Target: diphthamide biosynthesis protein 3 from Bilateria, numbered sequentially along the chain shown: MSVFHDEIEIEDFEYDEDSETFYFPCPCGDRFAITKEDLENGEDVATCPSCSLIVKVIYDQVSKRIISVTGI

Starting binder: a nanobody, also numbered sequentially rather than by an antibody scheme: DVQLVESGGGLVQAGGSLRLSCAASGFTDNKTPMYWGRQAPGKGREWVSGISSKGSLIAYASSVKGRFTISRDNAKNTLYLQMNNLKPEDTALYYCVKEELIRGEGSRGASYPEYWGQGTQVTVSS

Both the structures and the effects on binding described here were computed from models, and no experiment has yet tested them.

## Step 1: I51→L in CDR2

The first substitution exchanged one greasy side chain for another of the same size but a different shape. In the starting design, binder I51 sat in CDR2 and made only marginal contact with target P27.

The change is predicted to be damaging, so I51 stayed. The model did not settle on a trustworthy placement for the variant, so no new contacts can be described. Size and polarity are nearly identical in the two residues, which leaves side-chain shape as a possible but unproven reason.

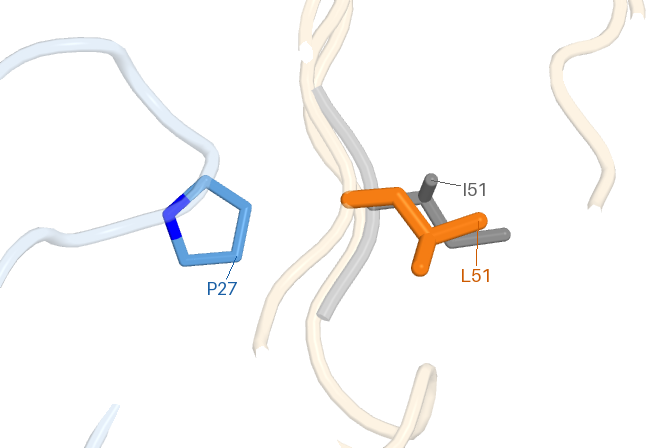
Close-up of I51→L laid onto the earlier design's pose, with the old side chain in gray, the new one in orange and target residue P27 in blue. Only one of the repeated predictions is pictured each time, with dashes for its possible hydrogen bonds; the text counts only contacts that most of the models share.

## Step 2: S52→G in CDR2

Next to I51, binder S52 hydrogen-bonded to target D6, an acidic residue on a strand. Substituting glycine removed the side chain altogether.

Computed binding went down, and the serine was kept. Again the variant had no reliable modeled position. The likely reason is polarity: glycine has no hydroxyl group to offer the acidic D6.

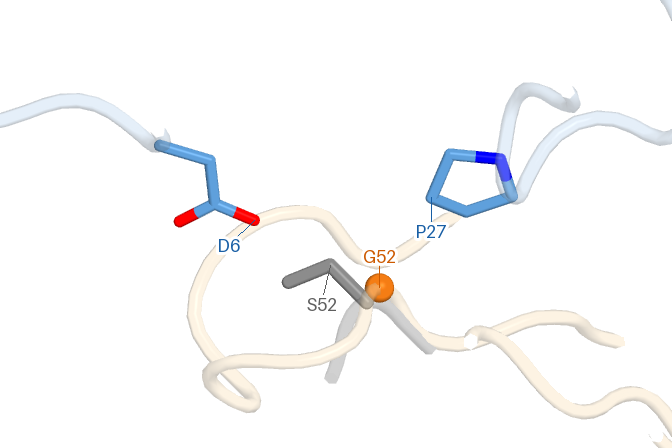
Close-up of S52→G laid onto the earlier design's pose, with target residues D6 and P27.

## Step 3: E114→Q in CDR3

Binder E114 lies near the end of CDR3, where it had no lasting contact with the target. Glutamine is close to glutamate in size but carries no negative charge.

The substitution is predicted to be advantageous, and Q114 was carried into the best design so far. The new side chain had no lasting target contact either, so the contacts don't explain the gain. One inference is that the target, which is rich in aspartate and glutamate, repels a binder slightly less when a negative charge is removed, even at a distance.

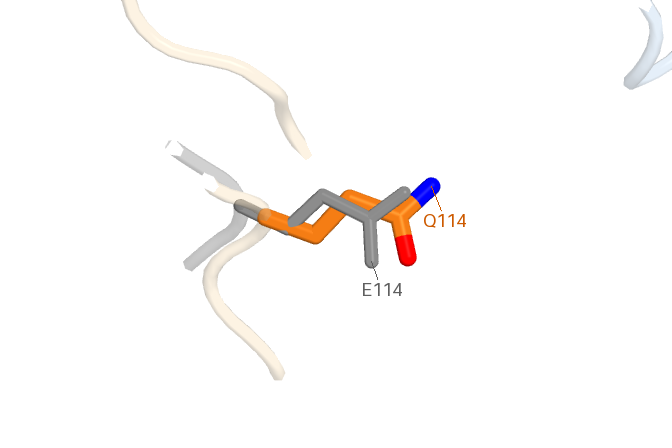
Close-up of E114→Q, where no target residue is close enough to be drawn.

## Step 4: G109→Y in CDR3

This step placed a large aromatic side chain in the middle of CDR3, on the design that already carried Q114. Binder G109, having no side chain, had made no steady contact with the target.

Computed binding went down, and G109 was retained. The variant's pose was too uncertain to interpret, so whether the tyrosine found a partner on the target can't be said, and the cause remains open.

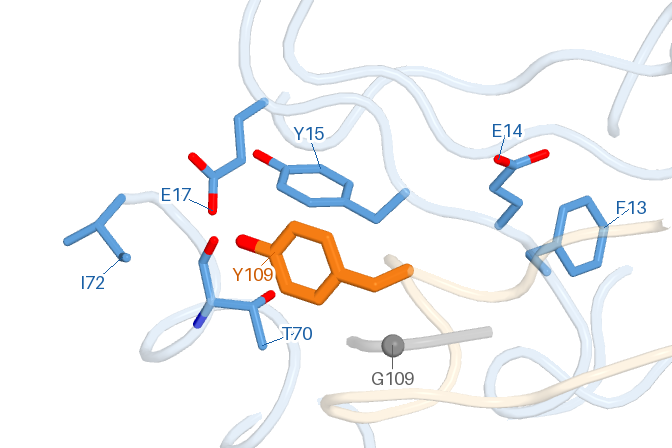
Close-up of G109→Y laid onto the earlier design's pose, with target residues F13, E14, Y15, E17, T70 and I72.

## Step 5: G50→W in CDR2

Binder G50 sits at the start of CDR2, just grazing target P27. Tryptophan, the largest side chain available, took the place of the smallest residue.

This is predicted to be strongly damaging, and G50 stayed in the best design so far. No dependable pose emerged for W50. Bulk is the probable problem: a position this close to the target may have no room for a large ring system.

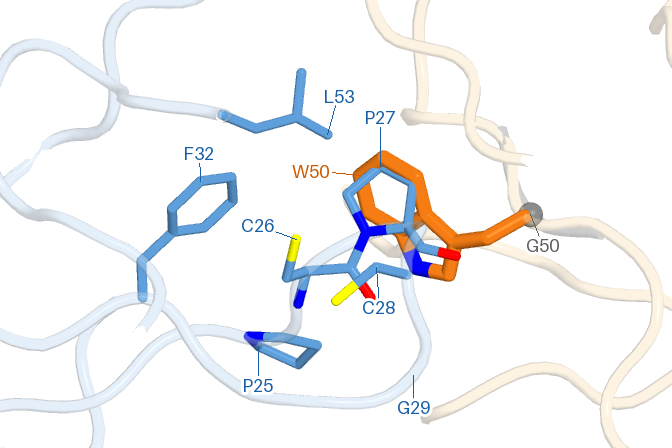
Close-up of G50→W laid onto the earlier design's pose, with target residues P25, C26, P27, C28, G29, F32 and L53.

## Step 6: P113→K in CDR3

Attention returned to the end of CDR3, beside Q114. Binder P113 had no steady contact with the target, and the substitution replaced this uncharged residue with a positively charged one.

Computed binding went up, and K113 joined Q114 in the best design so far. The lysine formed no steady target contact. As with E114→Q, the charge change is in the direction that should suit an acidic target, though this is an inference and not something the contacts show.

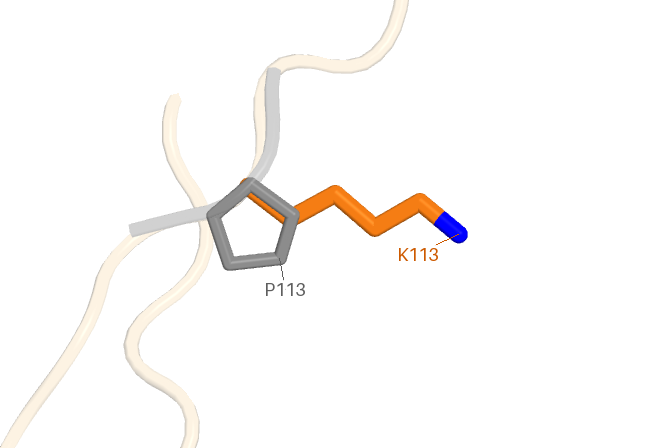
Close-up of P113→K, where no target residue is close enough to be drawn.

## Step 7: G109→Y in CDR3

The substitution from step 4 was tried again, this time with K113 present. Binder G109 still lacked any steady target contact.

Here it is predicted to be advantageous, and Y109 was carried forward. Y109 packed against target residues I10, E11, Y15, F22 and I72. Nearby, binder R108 gained a salt bridge with target E11 and a hydrogen bond to S63, while the backbone of binder A110 gained a hydrogen bond to the backbone of E11. A broad aromatic side chain probably suits this largely hydrophobic patch. Because the same tyrosine did worse before K113 was in place, its benefit seems to depend on its surroundings.

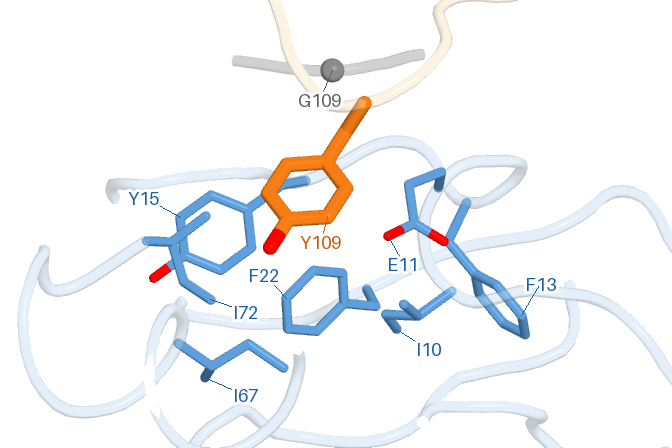
Close-up of G109→Y, with target residues I10, E11, F13, Y15, F22, I67 and I72.

## Step 8: Y35→L in CDR1

Binder Y35 packed against target P27, and its side chain hydrogen-bonded to the backbone of target C26. Leucine could keep the greasy contact but not the hydrogen bond.

The exchange is predicted to be tolerated, with essentially no change in computed binding, and Y35 remained. L35 still packed against P27, and neighboring binder P33 picked up contacts with C26 and P27. Those added nonpolar contacts may have made up for the lost hydrogen bond.

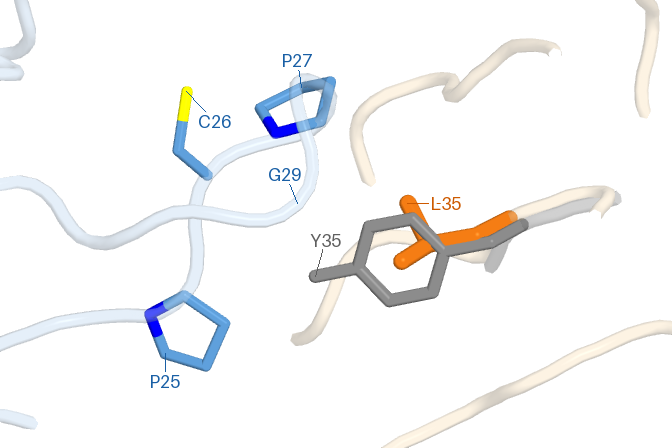
Close-up of Y35→L, with target residues P25, C26, P27 and G29.

## Step 9: A110→G in CDR3

Beside Y109, binder A110 paired through its backbone with the backbones of target E11 and F13, and its small side chain packed against D12. Glycine removed just the methyl group.

Computed binding went down, and A110 was kept. The backbone pairing disappeared, leaving G110 with only slight contact with target E14 and Y15. Binder T32 gained packing on F24 and P33 on P27, but evidently not enough to compensate. Losing even this small side chain may have loosened the local fit.

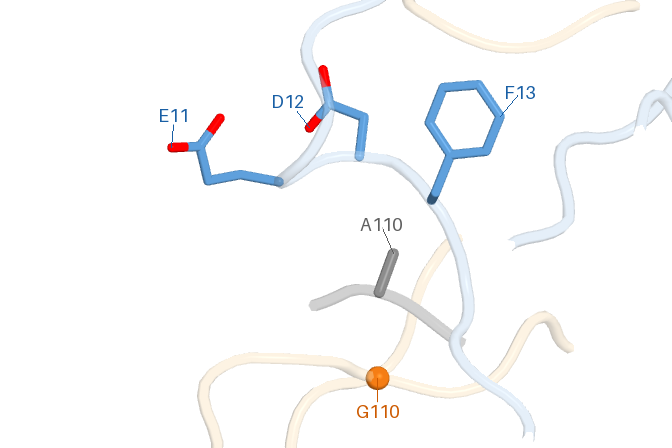
Close-up of A110→G, with target residues E11, D12 and F13.

## Step 10: L57→M in CDR2

Binder L57 packed against target D6 and L53. Methionine is also hydrophobic, but longer and more flexible.

The substitution made no real difference to computed binding, and L57 stayed. M57 reached more of the target, packing against D6, F32, L53 and V55, but binder S52 lost its hydrogen bond to D6. The two effects may have offset each other. This also tempers step 2: losing that hydrogen bond need not be costly when other contacts are gained.

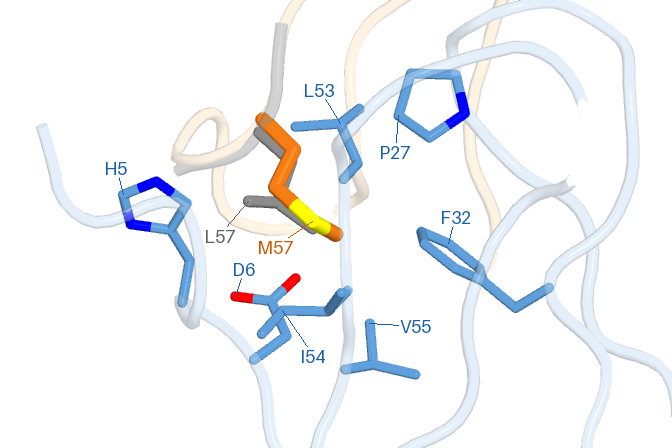
Close-up of L57→M, with target residues H5, D6, P27, F32, L53, I54 and V55.

## Step 11: A110→R in CDR3

Position 110 was changed again, now from a small side chain to a long, positively charged one. As before, A110 began with its backbone pairing to E11 and F13 and its packing on D12.

The arginine is predicted to be damaging, so the best design so far kept A110. R110 was not short of contacts: its side chain hydrogen-bonded to the backbones of target I10, E11 and F13 and packed on E11. Binder T32 and P33 also gained packing, on F24 and on C26 and P27. However, R108 lost its salt bridge with E11 and its hydrogen bond to S63, and Y109 lost its packing on I10. The larger side chain probably displaced useful neighbors.

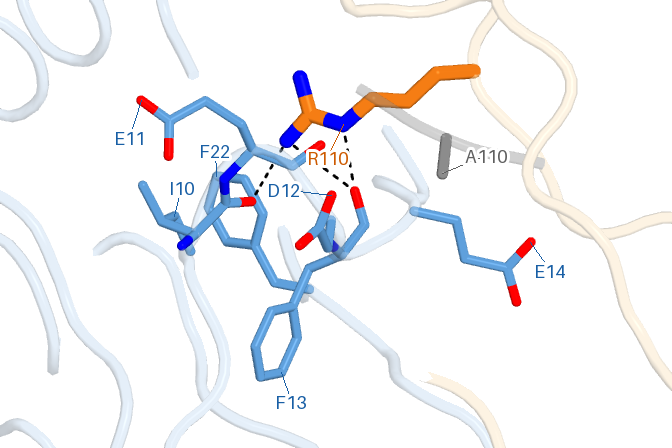
Close-up of A110→R, with target residues I10, E11, D12, F13, E14 and F22.

## Step 12: S56→T in CDR2

Binder S56 hydrogen-bonded to target D6. Threonine keeps the hydroxyl group and adds a methyl.

Computed binding stayed level, and S56 was retained. T56 made the same hydrogen bond to D6, which fits the unchanged result: the polar group was preserved, and the extra methyl appeared to add little.

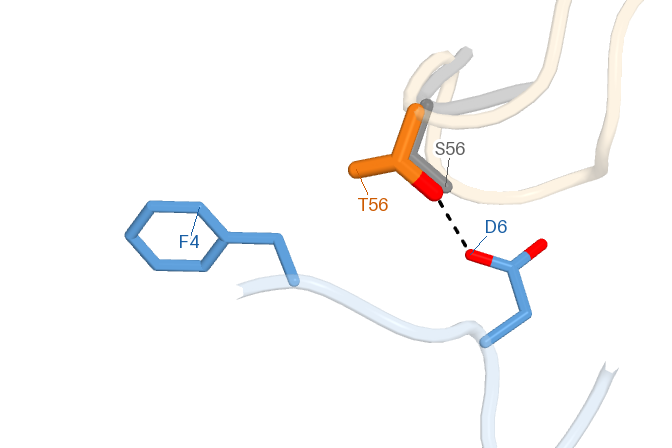
Close-up of S56→T, with target residues F4 and D6.

## Step 13: L101→V in CDR3

Binder L101, early in CDR3, packed against the acidic target residue D12. Valine is hydrophobic too, but smaller.

Computed binding went up, and V101 entered the best design so far. The new side chain had no steady target contact. Elsewhere, binder T32 gained packing on F24 and P33 on P27, while Y112 lost its packing on E14. These shifts don't explain the gain, since the same T32 and P33 contacts appeared with the damaging A110→G.

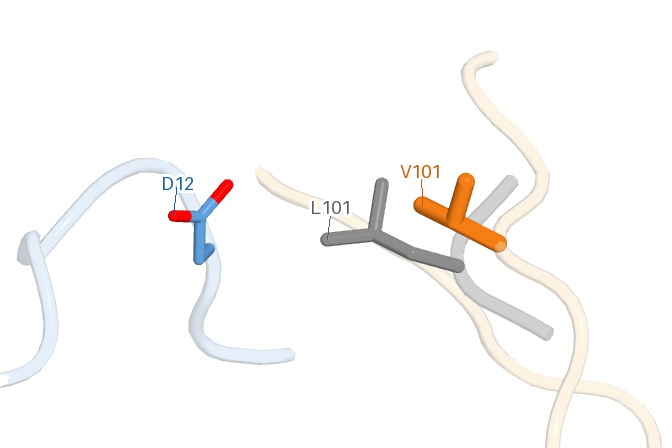
Close-up of L101→V, with target residue D12.

## Step 14: G50→N in CDR2

Position 50 was tested a second time, with a medium-sized polar side chain in place of tryptophan. Binder G50 still only grazed target P27.

Asparagine is predicted to be strongly damaging, and G50 remained. No reliable pose was found. Since a large aromatic and a smaller polar residue both failed here, the simplest inference is that there is little space for any side chain of appreciable size.

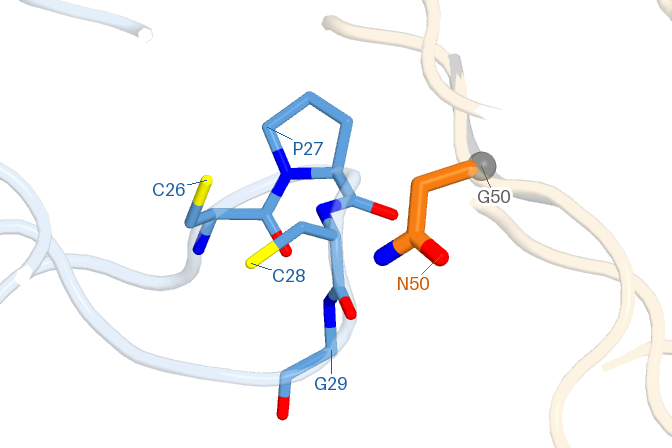
Close-up of G50→N laid onto the earlier design's pose, with target residues C26, P27, C28 and G29.

## Step 15: Y109→R in CDR3

Binder Y109 packed against target I10, E11, Y15 and F22. Arginine is also long, but trades the aromatic ring for a positive charge.

Computed binding went down sharply, and Y109 was kept. R109 packed on Y15 and formed a salt bridge with target E17, but the contacts with I10, E11 and F22 were gone, as was the backbone pairing of A110 with E11 and F13. One new salt bridge probably could not replace the aromatic packing.

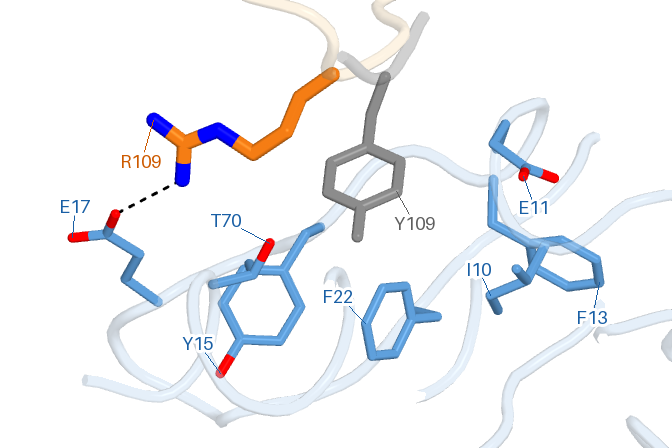
Close-up of Y109→R, with target residues I10, E11, F13, Y15, E17, F22 and T70.

## Step 16: L57→E in CDR2

The last substitution put a negative charge at position 57, where binder L57 packed against target D6 and L53.

It is predicted to be tolerated, leaving computed binding about where it was, and L57 stayed. E57 hydrogen-bonded to target H5 and still packed on L53, but its charge lay close to the like charge of D6. Binder Y35 also gained packing on C26. The favorable contact with H5 may have balanced the repulsion from D6.

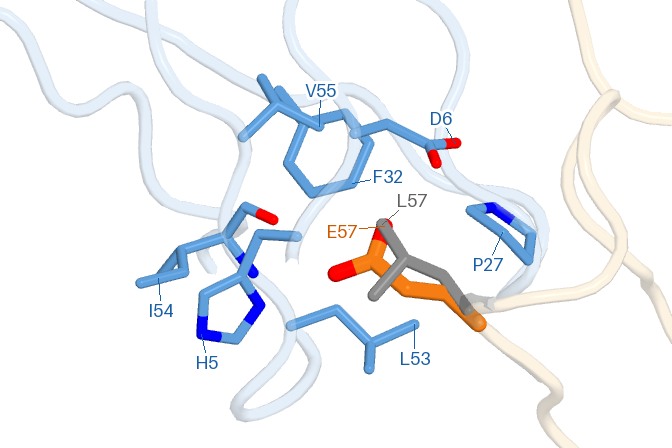
Close-up of L57→E, with target residues H5, D6, P27, F32, L53, I54 and V55.

## The final design and what this target wants

The best design overall is the one reached at step 13, carrying E114→Q, P113→K, G109→Y and L101→V. Its computed binding is far above that of the starting design, although confidence in its modeled interface is only moderate.

Final binder: DVQLVESGGGLVQAGGSLRLSCAASGFTDNKTPMYWGRQAPGKGREWVSGISSKGSLIAYASSVKGRFTISRDNAKNTLYLQMNNLKPEDTALYYCVKEEVIRGEGSRYASYKQYWGQGTQVTVSS

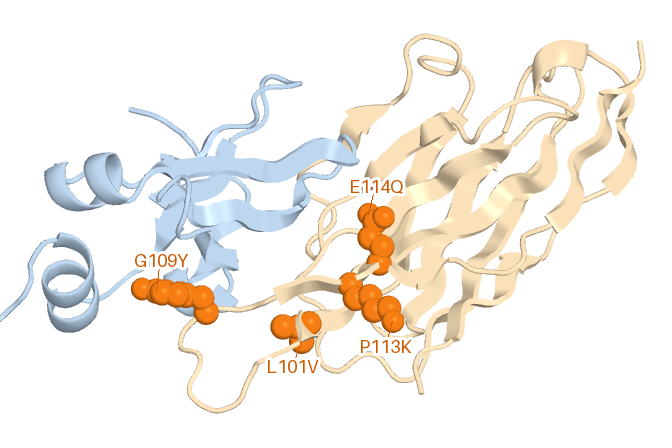
The whole final complex, with the target in pale blue, the binder in pale orange and the side chains that differ from the start shown as orange spheres.

The predictions favor a binder whose CDR3 covers the target's patch around I10, E11, Y15 and F22. Position 109 carries much of this, and it favors a large aromatic side chain. Tyrosine helped only once K113 was present, and arginine in its place was strongly damaging. Next to it, position 110 favors alanine: glycine lost the backbone pairing with E11 and F13, and arginine disturbed its neighbors.

In CDR2, position 50 should remain glycine, since both larger residues tried there were strongly damaging. I51 and S52 are also best left alone, though each was tested with just one replacement. Positions 56 and 57 are more forgiving. A hydroxyl group at 56 keeps the hydrogen bond to D6, while 57 accepted leucine, methionine and glutamate. In CDR1, position 35 accepted tyrosine or leucine against P27.

Charge deserves attention because the target is so acidic. In the final model, binder K31 and R103 form salt bridges with D12, and R108 forms one with E11. None of the three was varied, so their importance is inferred from contacts alone. Removing a negative charge at 114 and adding a positive one at 113 were both predicted to help without direct contact. Positive charge is no cure-all, however, as the arginines at 109 and 110 showed. Valine at 101 was favored over leucine for reasons the contacts leave unclear.

What to avoid, then, is bulk at position 50, loss of the aromatic ring at 109, and any change at 110 that disrupts its backbone pairing.